Editing a minibinder against protein phosphatase 1M

The target is isoform 1 of protein phosphatase 1M.

Target sequence: MHLNGRCICPSDPQFVEEKGIRAEDLVIGALESAFQECDEVIGRELEASGQMGGCTALVAVSLQGKLYMANAGDSRAILVRRDEIRPLSFEFTPETERQRIQQLAFVYPELLAGEFTRLEFPRRLKGDDLGQKVLFRDHHMSGWSYKRVEKSDLKYPLIHGQGRQARLLGTLAVSRGLGDHQLRVLDTNIQLKPFLLSVPQVTVLDVDQLELQEDDVVVMATDGLWDVLSNEQVAWLVRSFLPGNQEDPHRYCSCWGPAWAWVGASSKPK

Starting binder sequence: RRRRRNLDPIRDDPDARWAVYAGWVDDDDDDDDDVFVLVFIDRDDGTTVVVPLGGDALITADDIERFIAR

The two are predicted to dock like this:
Amino acid sequence: MHLNGRCICPSDPQFVEEKGIRAEDLVIGALESAFQECDEVIGRELEASGQMGGCTALVAVSLQGKLYMANAGDSRAILVRRDEIRPLSFEFTPETERQRIQQLAFVYPELLAGEFTRLEFPRRLKGDDLGQKVLFRDHHMSGWSYKRVEKSDLKYPLIHGQGRQARLLGTLAVSRGLGDHQLRVLDTNIQLKPFLLSVPQVTVLDVDQLELQEDDVVVMATDGLWDVLSNEQVAWLVRSFLPGNQEDPHRYCSCWGPAWAWVGASSKPK
Amino acid sequence: RRRRRNLDPIRDDPDARWAVYAGWVDDDDDDDDDVFVLVFIDRDDGTTVVVPLGGDALITADDIERFIAR
């Protein structure tokens, strides 16, 4: 009974995934399970009430000297240090998850119901483009190659739009989140949910190993903030509010409450 | 918000004079207008030519090959 068909040999220590279970792994697993369970609860409750909806989620847990950032969606968290800005999350969008989304449609072409092309082009193709040799990308490609335009390439693309504004099946600009179980592509019977994962990415920050200082700040926000402000602009703002009435940095480690900027998990209906 | 995006290669021939990349980049204003660009890098002297493509423009293999052949 193995994921991916691999056999785990219990008698061979080299193939036992881990003899001891770290507390970190338990927290990661609990967060992953919580996102999945929350997604299922949302799906059942909205279906029972005849409602629709979904959200992204970015969650932080501080436990035993470690900070866990669990993200499903396009929210962002950063660590602002005196001279460093460090990402703490990966944004899940059709652009950043193109290959996963395309691969799902490659393995299960019926998910597109013959209505969409799996391939990505720089813009939507038109009849006048037939026979021209243009740039395209498919699931196995990290870069671009050439393809002659065929009639099937004129279908609406699985991922459509410009870069970070790309939309999945003409609907959402995120590729992971909670809810949206009944969301269907307009004028079709195609469900969006198979392409929309509830599995979070969990990033772990070891506070002690990084020697985080009291003036280091974690900023978490939804896309509403990040669509307007860059990481650098946010860092500048945060740094301008840190206390600085000390004589010497090494002697001035007085903490005026938390040095953290915390914008907790946000759920927005879509 | 203007971020260096990973532009992805079109041609991966280390012996070619031009390296060619493509992808979307955020334009200078902070709105959500990404622009598809081609980037030609002359391997001999590092000269970089950036060609932004307007909304309805289509770049073909022939267009790229003509640039490279100049």

All structures and outcomes here come from prediction rather than measurement, and real binding may differ.

Design 1 applies Phe36Val and Ala61Met to the starting binder, the initial parent sequence. Predicted binding is sharply reduced, and no reliable complex emerges. In the parent, binder Phe36 extends from the second strand onto target Pro122, Leu135 and Trp144. Binder Ala61, in the helix, forms a backbone hydrogen bond with target Lys133 and rests against it and Tyr146. Valine may underfill the first site, or methionine may crowd the second.

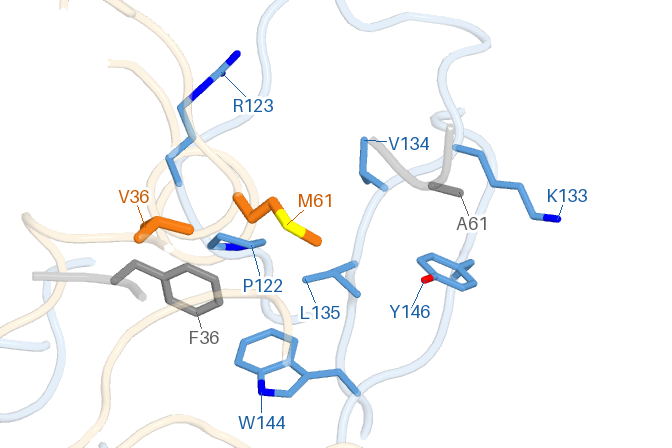
Phe36Val and Ala61Met are overlaid on the parent pose near target Pro122, Lys133, Leu135, Trp144 and Tyr146, with old side chains gray, new ones orange and target residues blue. The close-ups each come from a single predicted structure, whose polar contacts are dashed; the description keeps to bonds found in a majority of the models.

Design 2 combines Asp8Lys and Leu58His, and underperforms badly in silico. Its placement on the target is uncertain. Both edits fall in loops, where binder Asp8 forms a salt bridge with target Arg137 and binder Leu58 lies against target Arg123, Asp129 and Val134. Lysine could turn attraction into repulsion, while histidine offers a polar ring in place of an aliphatic side chain.

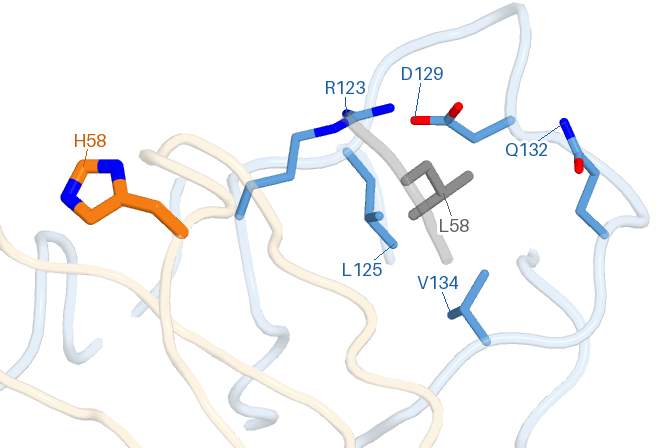
Leu58His is overlaid on the parent pose beside target Arg123, Asp129 and Val134.

Design 3 carries Ile59Gln and Thr60Tyr. The pair is predicted to be strongly deleterious, leaving no dependable pose. In this binder loop, Ile59 only grazes target Val134 and Leu135, and Thr60 sits against target Gln132. Glutamine may be too polar for its hydrophobic neighbors, or tyrosine too bulky.

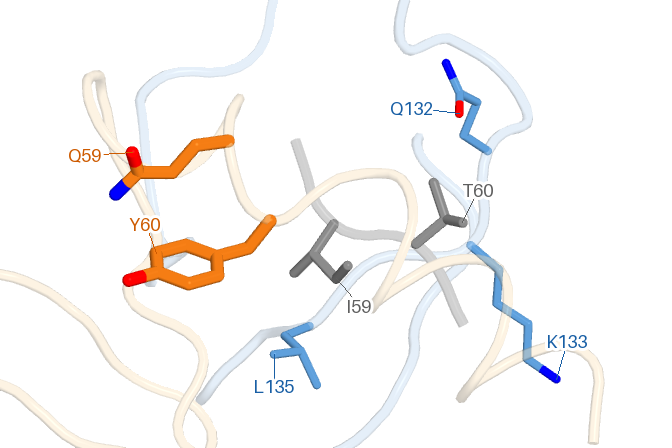
Ile59Gln and Thr60Tyr are overlaid on the parent pose near target Gln132, Lys133 and Leu135.

Design 4 makes the edits Arg3Ser, Asp8Ile, Phe36Tyr and Leu58Ile. Predicted binding is greatly reduced, with no convincing docking. Binder Arg3 has no lasting target contact to lose, but isoleucine at position 8 cannot pair with target Arg137. The other edits look conservative, yet one adds a hydroxyl at a hydrophobic patch and the other moves a branch closer to the backbone, so either could disturb packing.

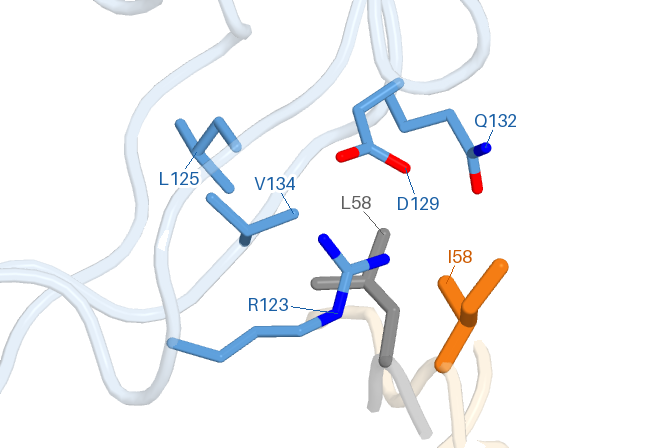
Leu58Ile is overlaid on the parent pose beside target Arg123, Asp129 and Val134.

Design 5 introduces Arg5Glu, Trp24Ser, Asp32Ser and Asp56Trp, and underperforms by a wide margin in silico. The model cannot settle on a complex. The edits remove the partners for salt bridges from binder Arg5 to target Glu95 and binder Asp56 to target Lys126. They also strip the first strand of Trp24, whose ring covers target Glu120, Pro122, Trp144, Gln162 and Gly163. Binder Asp32 merely brushes target Gln165, making it a less likely cause.

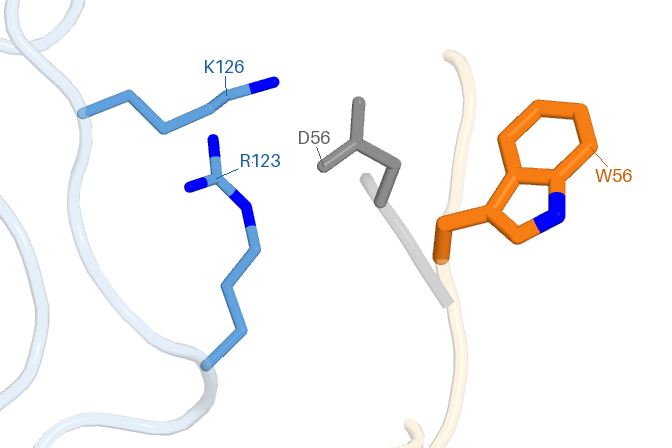
Asp56Trp is overlaid on the parent pose near target Arg123 and Lys126.

Design 6 contains Arg1Gln, Asp32Glu, Phe36Trp and Leu38Ala. Together they are predicted to be highly deleterious, and the binding mode is unresolved. Binder Arg1 and Asp32 contribute little or no contact, and Leu38, on the second strand, just reaches target Leu135. Tryptophan may be too large for the space Phe36 fills, though losing the nearby leucine could also loosen the binder's own packing.

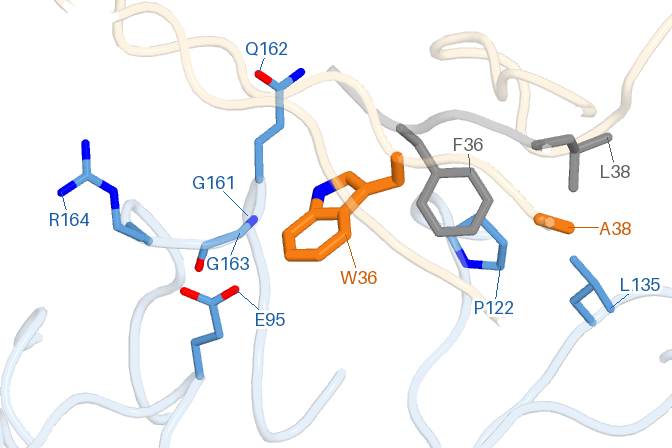
Phe36Trp and Leu38Ala are overlaid on the parent pose near target Pro122, Leu135 and Gln162.

Design 7 pairs Phe36Tyr with Leu58Pro. Predicted binding is much reduced, and no trustworthy pose is found. Proline gives up leucine's reach toward target Val134 and constrains the loop in which binder Asp56 and Ala57 make backbone hydrogen bonds to target Arg123. As in design 4, the tyrosine accompanies an edit at position 58, so its own effect is unknown.

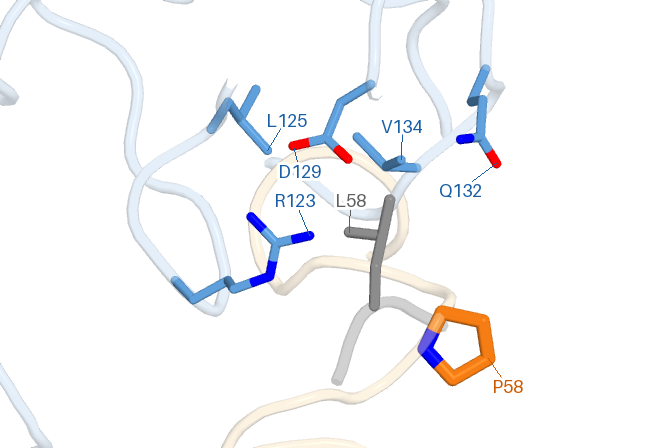
Leu58Pro is overlaid on the parent pose beside target Arg123, Asp129 and Val134.

Design 8 brings in Leu53Ile and Gly55Ser. It outperforms the parent sequence in silico and takes its place. Binder loop position 53 makes no steady target contact before or after. Gly55 skims target Arg123, and serine skims Gln162 as well. Binder Leu58 gains packing on target Gln132, while binder Asp34 loses its packing on target Gln162 and binder Asp56 its salt bridge with target Lys126. Serine might steady the loop, but these mixed changes do not clearly explain the gain.

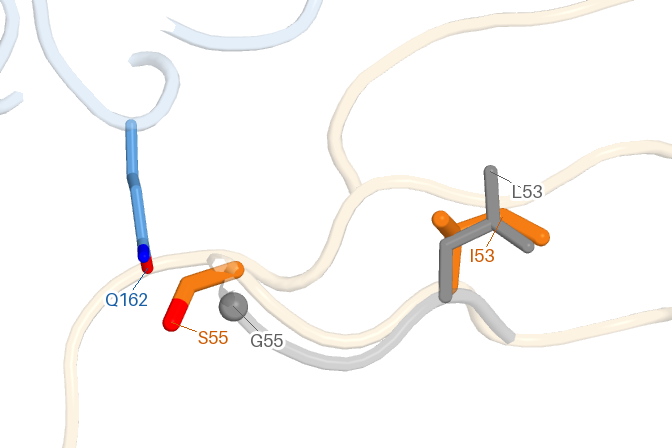
Leu53Ile and Gly55Ser are shown with target Gln162.

Design 9 adds Ile10Asn and Ala61Glu to this parent sequence. The combination is predicted to be severely deleterious, with no credible complex. Binder Ile10 reaches from a loop onto target Leu135, Trp144 and Tyr146, a hydrophobic surface that asparagine probably suits poorly. Glutamate at position 61 could in principle attract target Lys133, but it may not fit where the backbones meet.

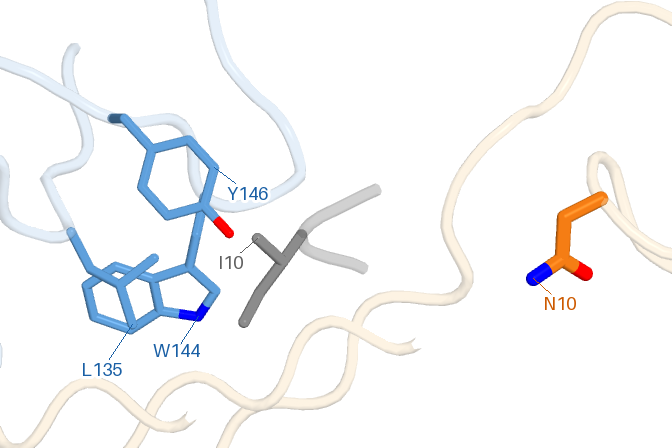
Ile10Asn is overlaid on the parent pose against target Leu135, Trp144 and Tyr146.

Design 10 tries Ile10Val and Ala16Thr. Predicted binding is essentially unchanged, and the edits are not carried forward. Valine keeps isoleucine's contacts with target Leu135, Trp144 and Tyr146, suggesting that a slightly smaller branched hydrophobe suffices. Binder loop position 16 has no steady target contact either way. Binder Arg11 gains a backbone hydrogen bond with target Trp144, without evident net benefit.

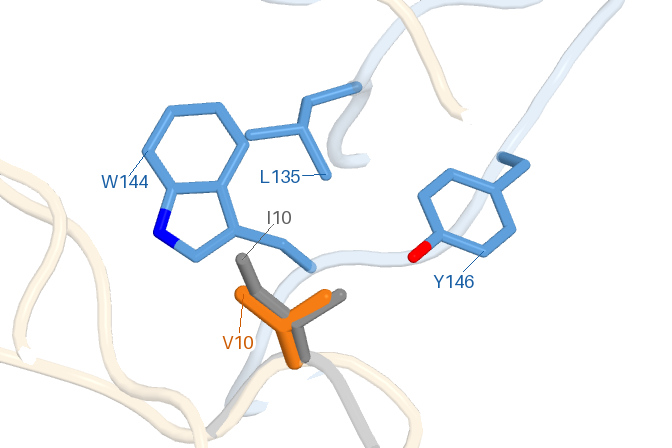
Ile10Val is shown against target Leu135, Trp144 and Tyr146.

Design 11 edits the helix with Ala61Leu and Ile64Ala, and underperforms heavily in silico. No well-defined pose results. Binder Ile64 lies against target Leu135 and Tyr146, which alanine would struggle to reach. Leucine adds bulk about a turn away, but there it may obstruct the backbone hydrogen bond with target Lys133 instead of replacing the lost packing.

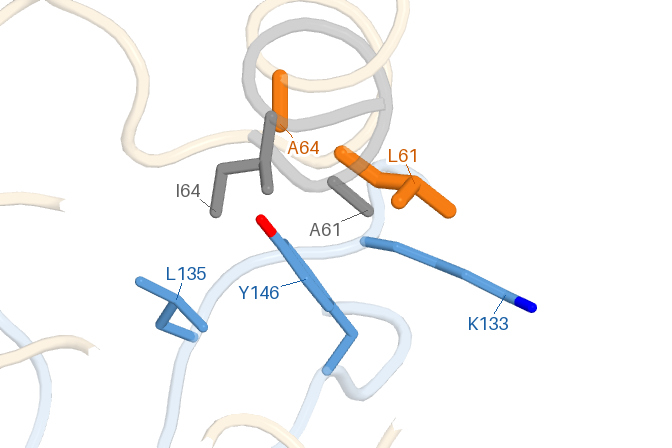
Ala61Leu and Ile64Ala are shown near target Lys133, Leu135 and Tyr146.

Design 12 has Trp24Leu and Leu58Lys. These edits are predicted to be very deleterious, and the binder's position is left in doubt. Leucine is hydrophobic but probably cannot reproduce the broad contact of binder Trp24 with target Pro122, Trp144 and Gln162. Lysine at position 58 would bring a positive charge near target Asp129, but also near Arg123 and the nonpolar Val134.

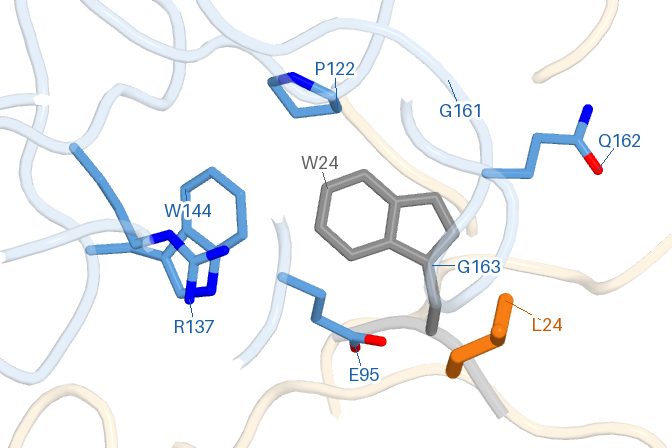
Trp24Leu is overlaid on the parent pose near target Pro122, Trp144 and Gln162.

Design 13 makes the edits Asp8Asn and Leu58Met. Predicted binding is steeply reduced, without a reliable complex. Asparagine keeps the shape of binder Asp8 but lacks the charge that pairs with target Arg137. Methionine keeps the hydrophobicity of binder Leu58 but changes its shape. The result suggests that at least one of these positions needs more than a close chemical relative.

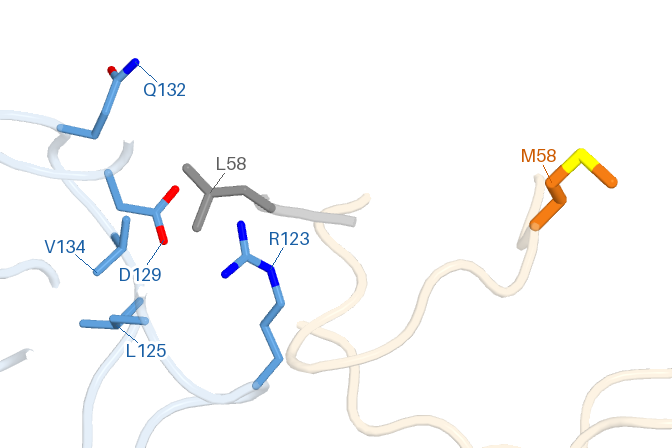
Leu58Met is overlaid on the parent pose beside target Arg123, Gln132 and Val134.

Design 14 combines Arg2Met, Ile10Tyr, Ala22Gln and Ala57Gly. It greatly underperforms in silico and yields no convincing pose. Binder Arg2 has no persistent target contact. Binder Ala22, on the first strand, rests on target Trp144 and hydrogen bonds to it through the backbone, so glutamine here or tyrosine at position 10 could crowd that ring. Glycine at position 57 may loosen the loop that holds target Arg123.

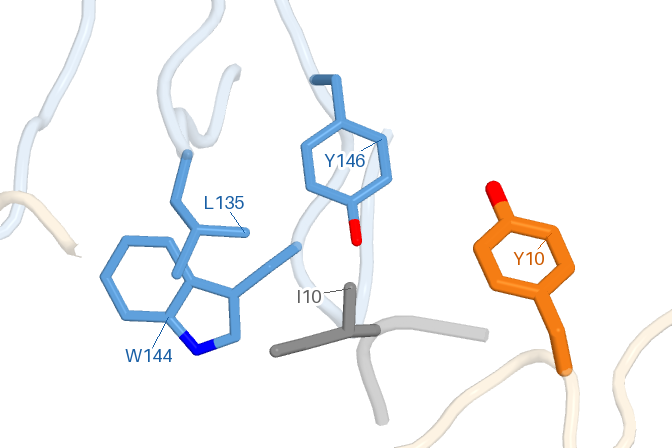
Ile10Tyr is overlaid on the parent pose against target Leu135, Trp144 and Tyr146.

Design 15 introduces Leu38Phe, Ser55Met, Ile59Glu and Ala61Val. The set is predicted to be strongly deleterious, with docking left uncertain. Binder positions 38 and 55 touch the target only lightly, and both grow larger. Glutamate at position 59 places a charge by target Val134 and Leu135. Valine, like every earlier replacement of binder Ala61, adds bulk where the helix closely approaches target Lys133.

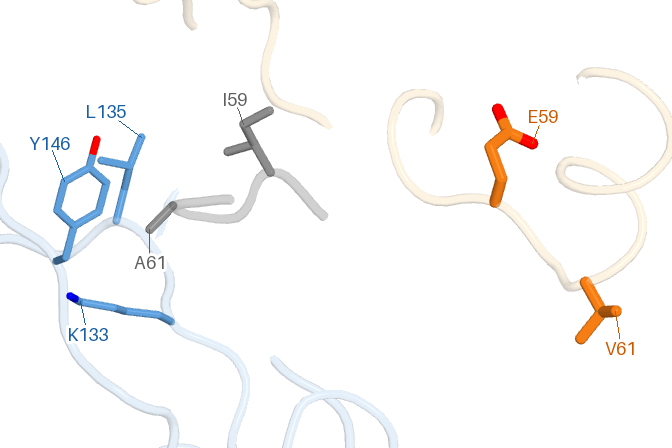
Ile59Glu and Ala61Val are overlaid on the parent pose near target Lys133, Leu135 and Tyr146.

Design 16 applies Asp12Val, Asp28Val, Asp31Pro and Ile59Val. Predicted binding is improved, and the edits are kept. All lie in binder loops, and none of the replaced aspartates has a steady target contact. Val12 now grazes target Tyr146, Val28 remains without a partner, and Val59 retains light contact with target Lys133, Val134 and Leu135. Pro31 makes a backbone hydrogen bond to target Arg164. Nearby, binder Asp32 gains one to target Gln165 and binder Asp34 packs against Arg164, while binder Arg11 gains a backbone hydrogen bond with target Trp144. Proline may help order the acidic loop, although no single edit can be credited.

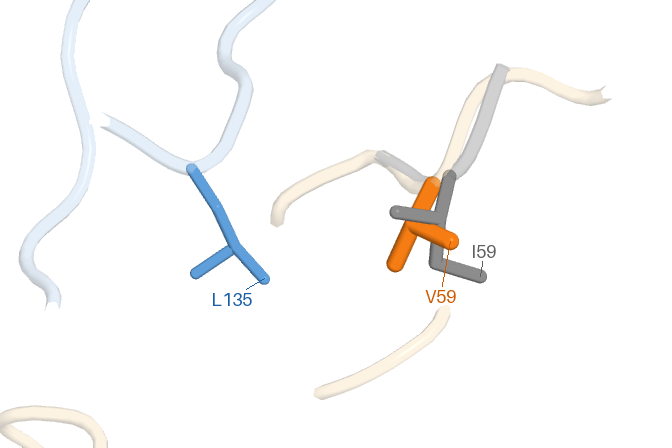
Ile59Val is shown beside target Leu135.

Design 16 is the best overall. It carries Leu53Ile and Gly55Ser along with its own edits, and far outperforms the starting binder in silico, with a confidently modelled interface.

Final binder sequence: RRRRRNLDPIRVDPDARWAVYAGWVDDVDDPDDDVFVLVFIDRDDGTTVVVPIGSDALVTADDIERFIAR

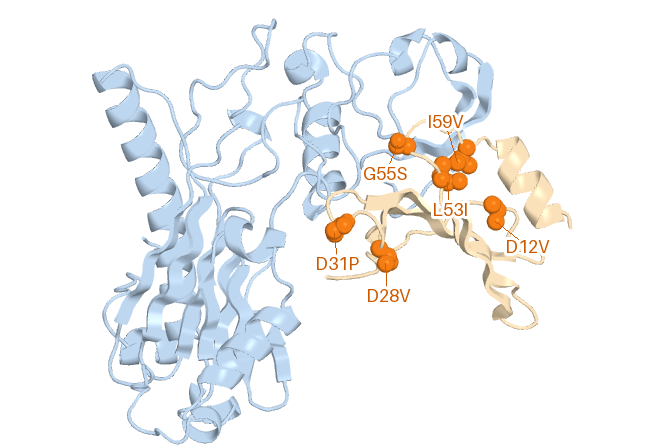
The final complex shows the target in pale blue and the binder in pale orange, with side chains that differ from the start as orange spheres.

The predictions favor a binder that covers target Pro122, Leu135, Trp144 and Tyr146 with closely fitted hydrophobic side chains. On the binder, that means tryptophan at 24, phenylalanine at 36, isoleucine or valine at 10, and isoleucine at 64. Alanine suits positions 22 and 61, where the backbone hydrogen bonds to target Trp144 and Lys133. Leucine at 58 fits against target Arg123 and Val134, and a branched hydrophobe suits 59. Because edits always come in groups, these individual preferences are inferences.

Around this core, the predictions favor keeping binder Asp8 opposite target Arg137, binder Arg5 opposite target Glu95, and binder Asp26 and Asp34 opposite target Arg164. They disfavor designs that remove the charge at 8, enlarge 61, put polar side chains at 10 or 59, or replace 24, 36 or 58 even with similar residues. The predicted gains come from loop positions that initially have little or no target contact, with the central packing left intact.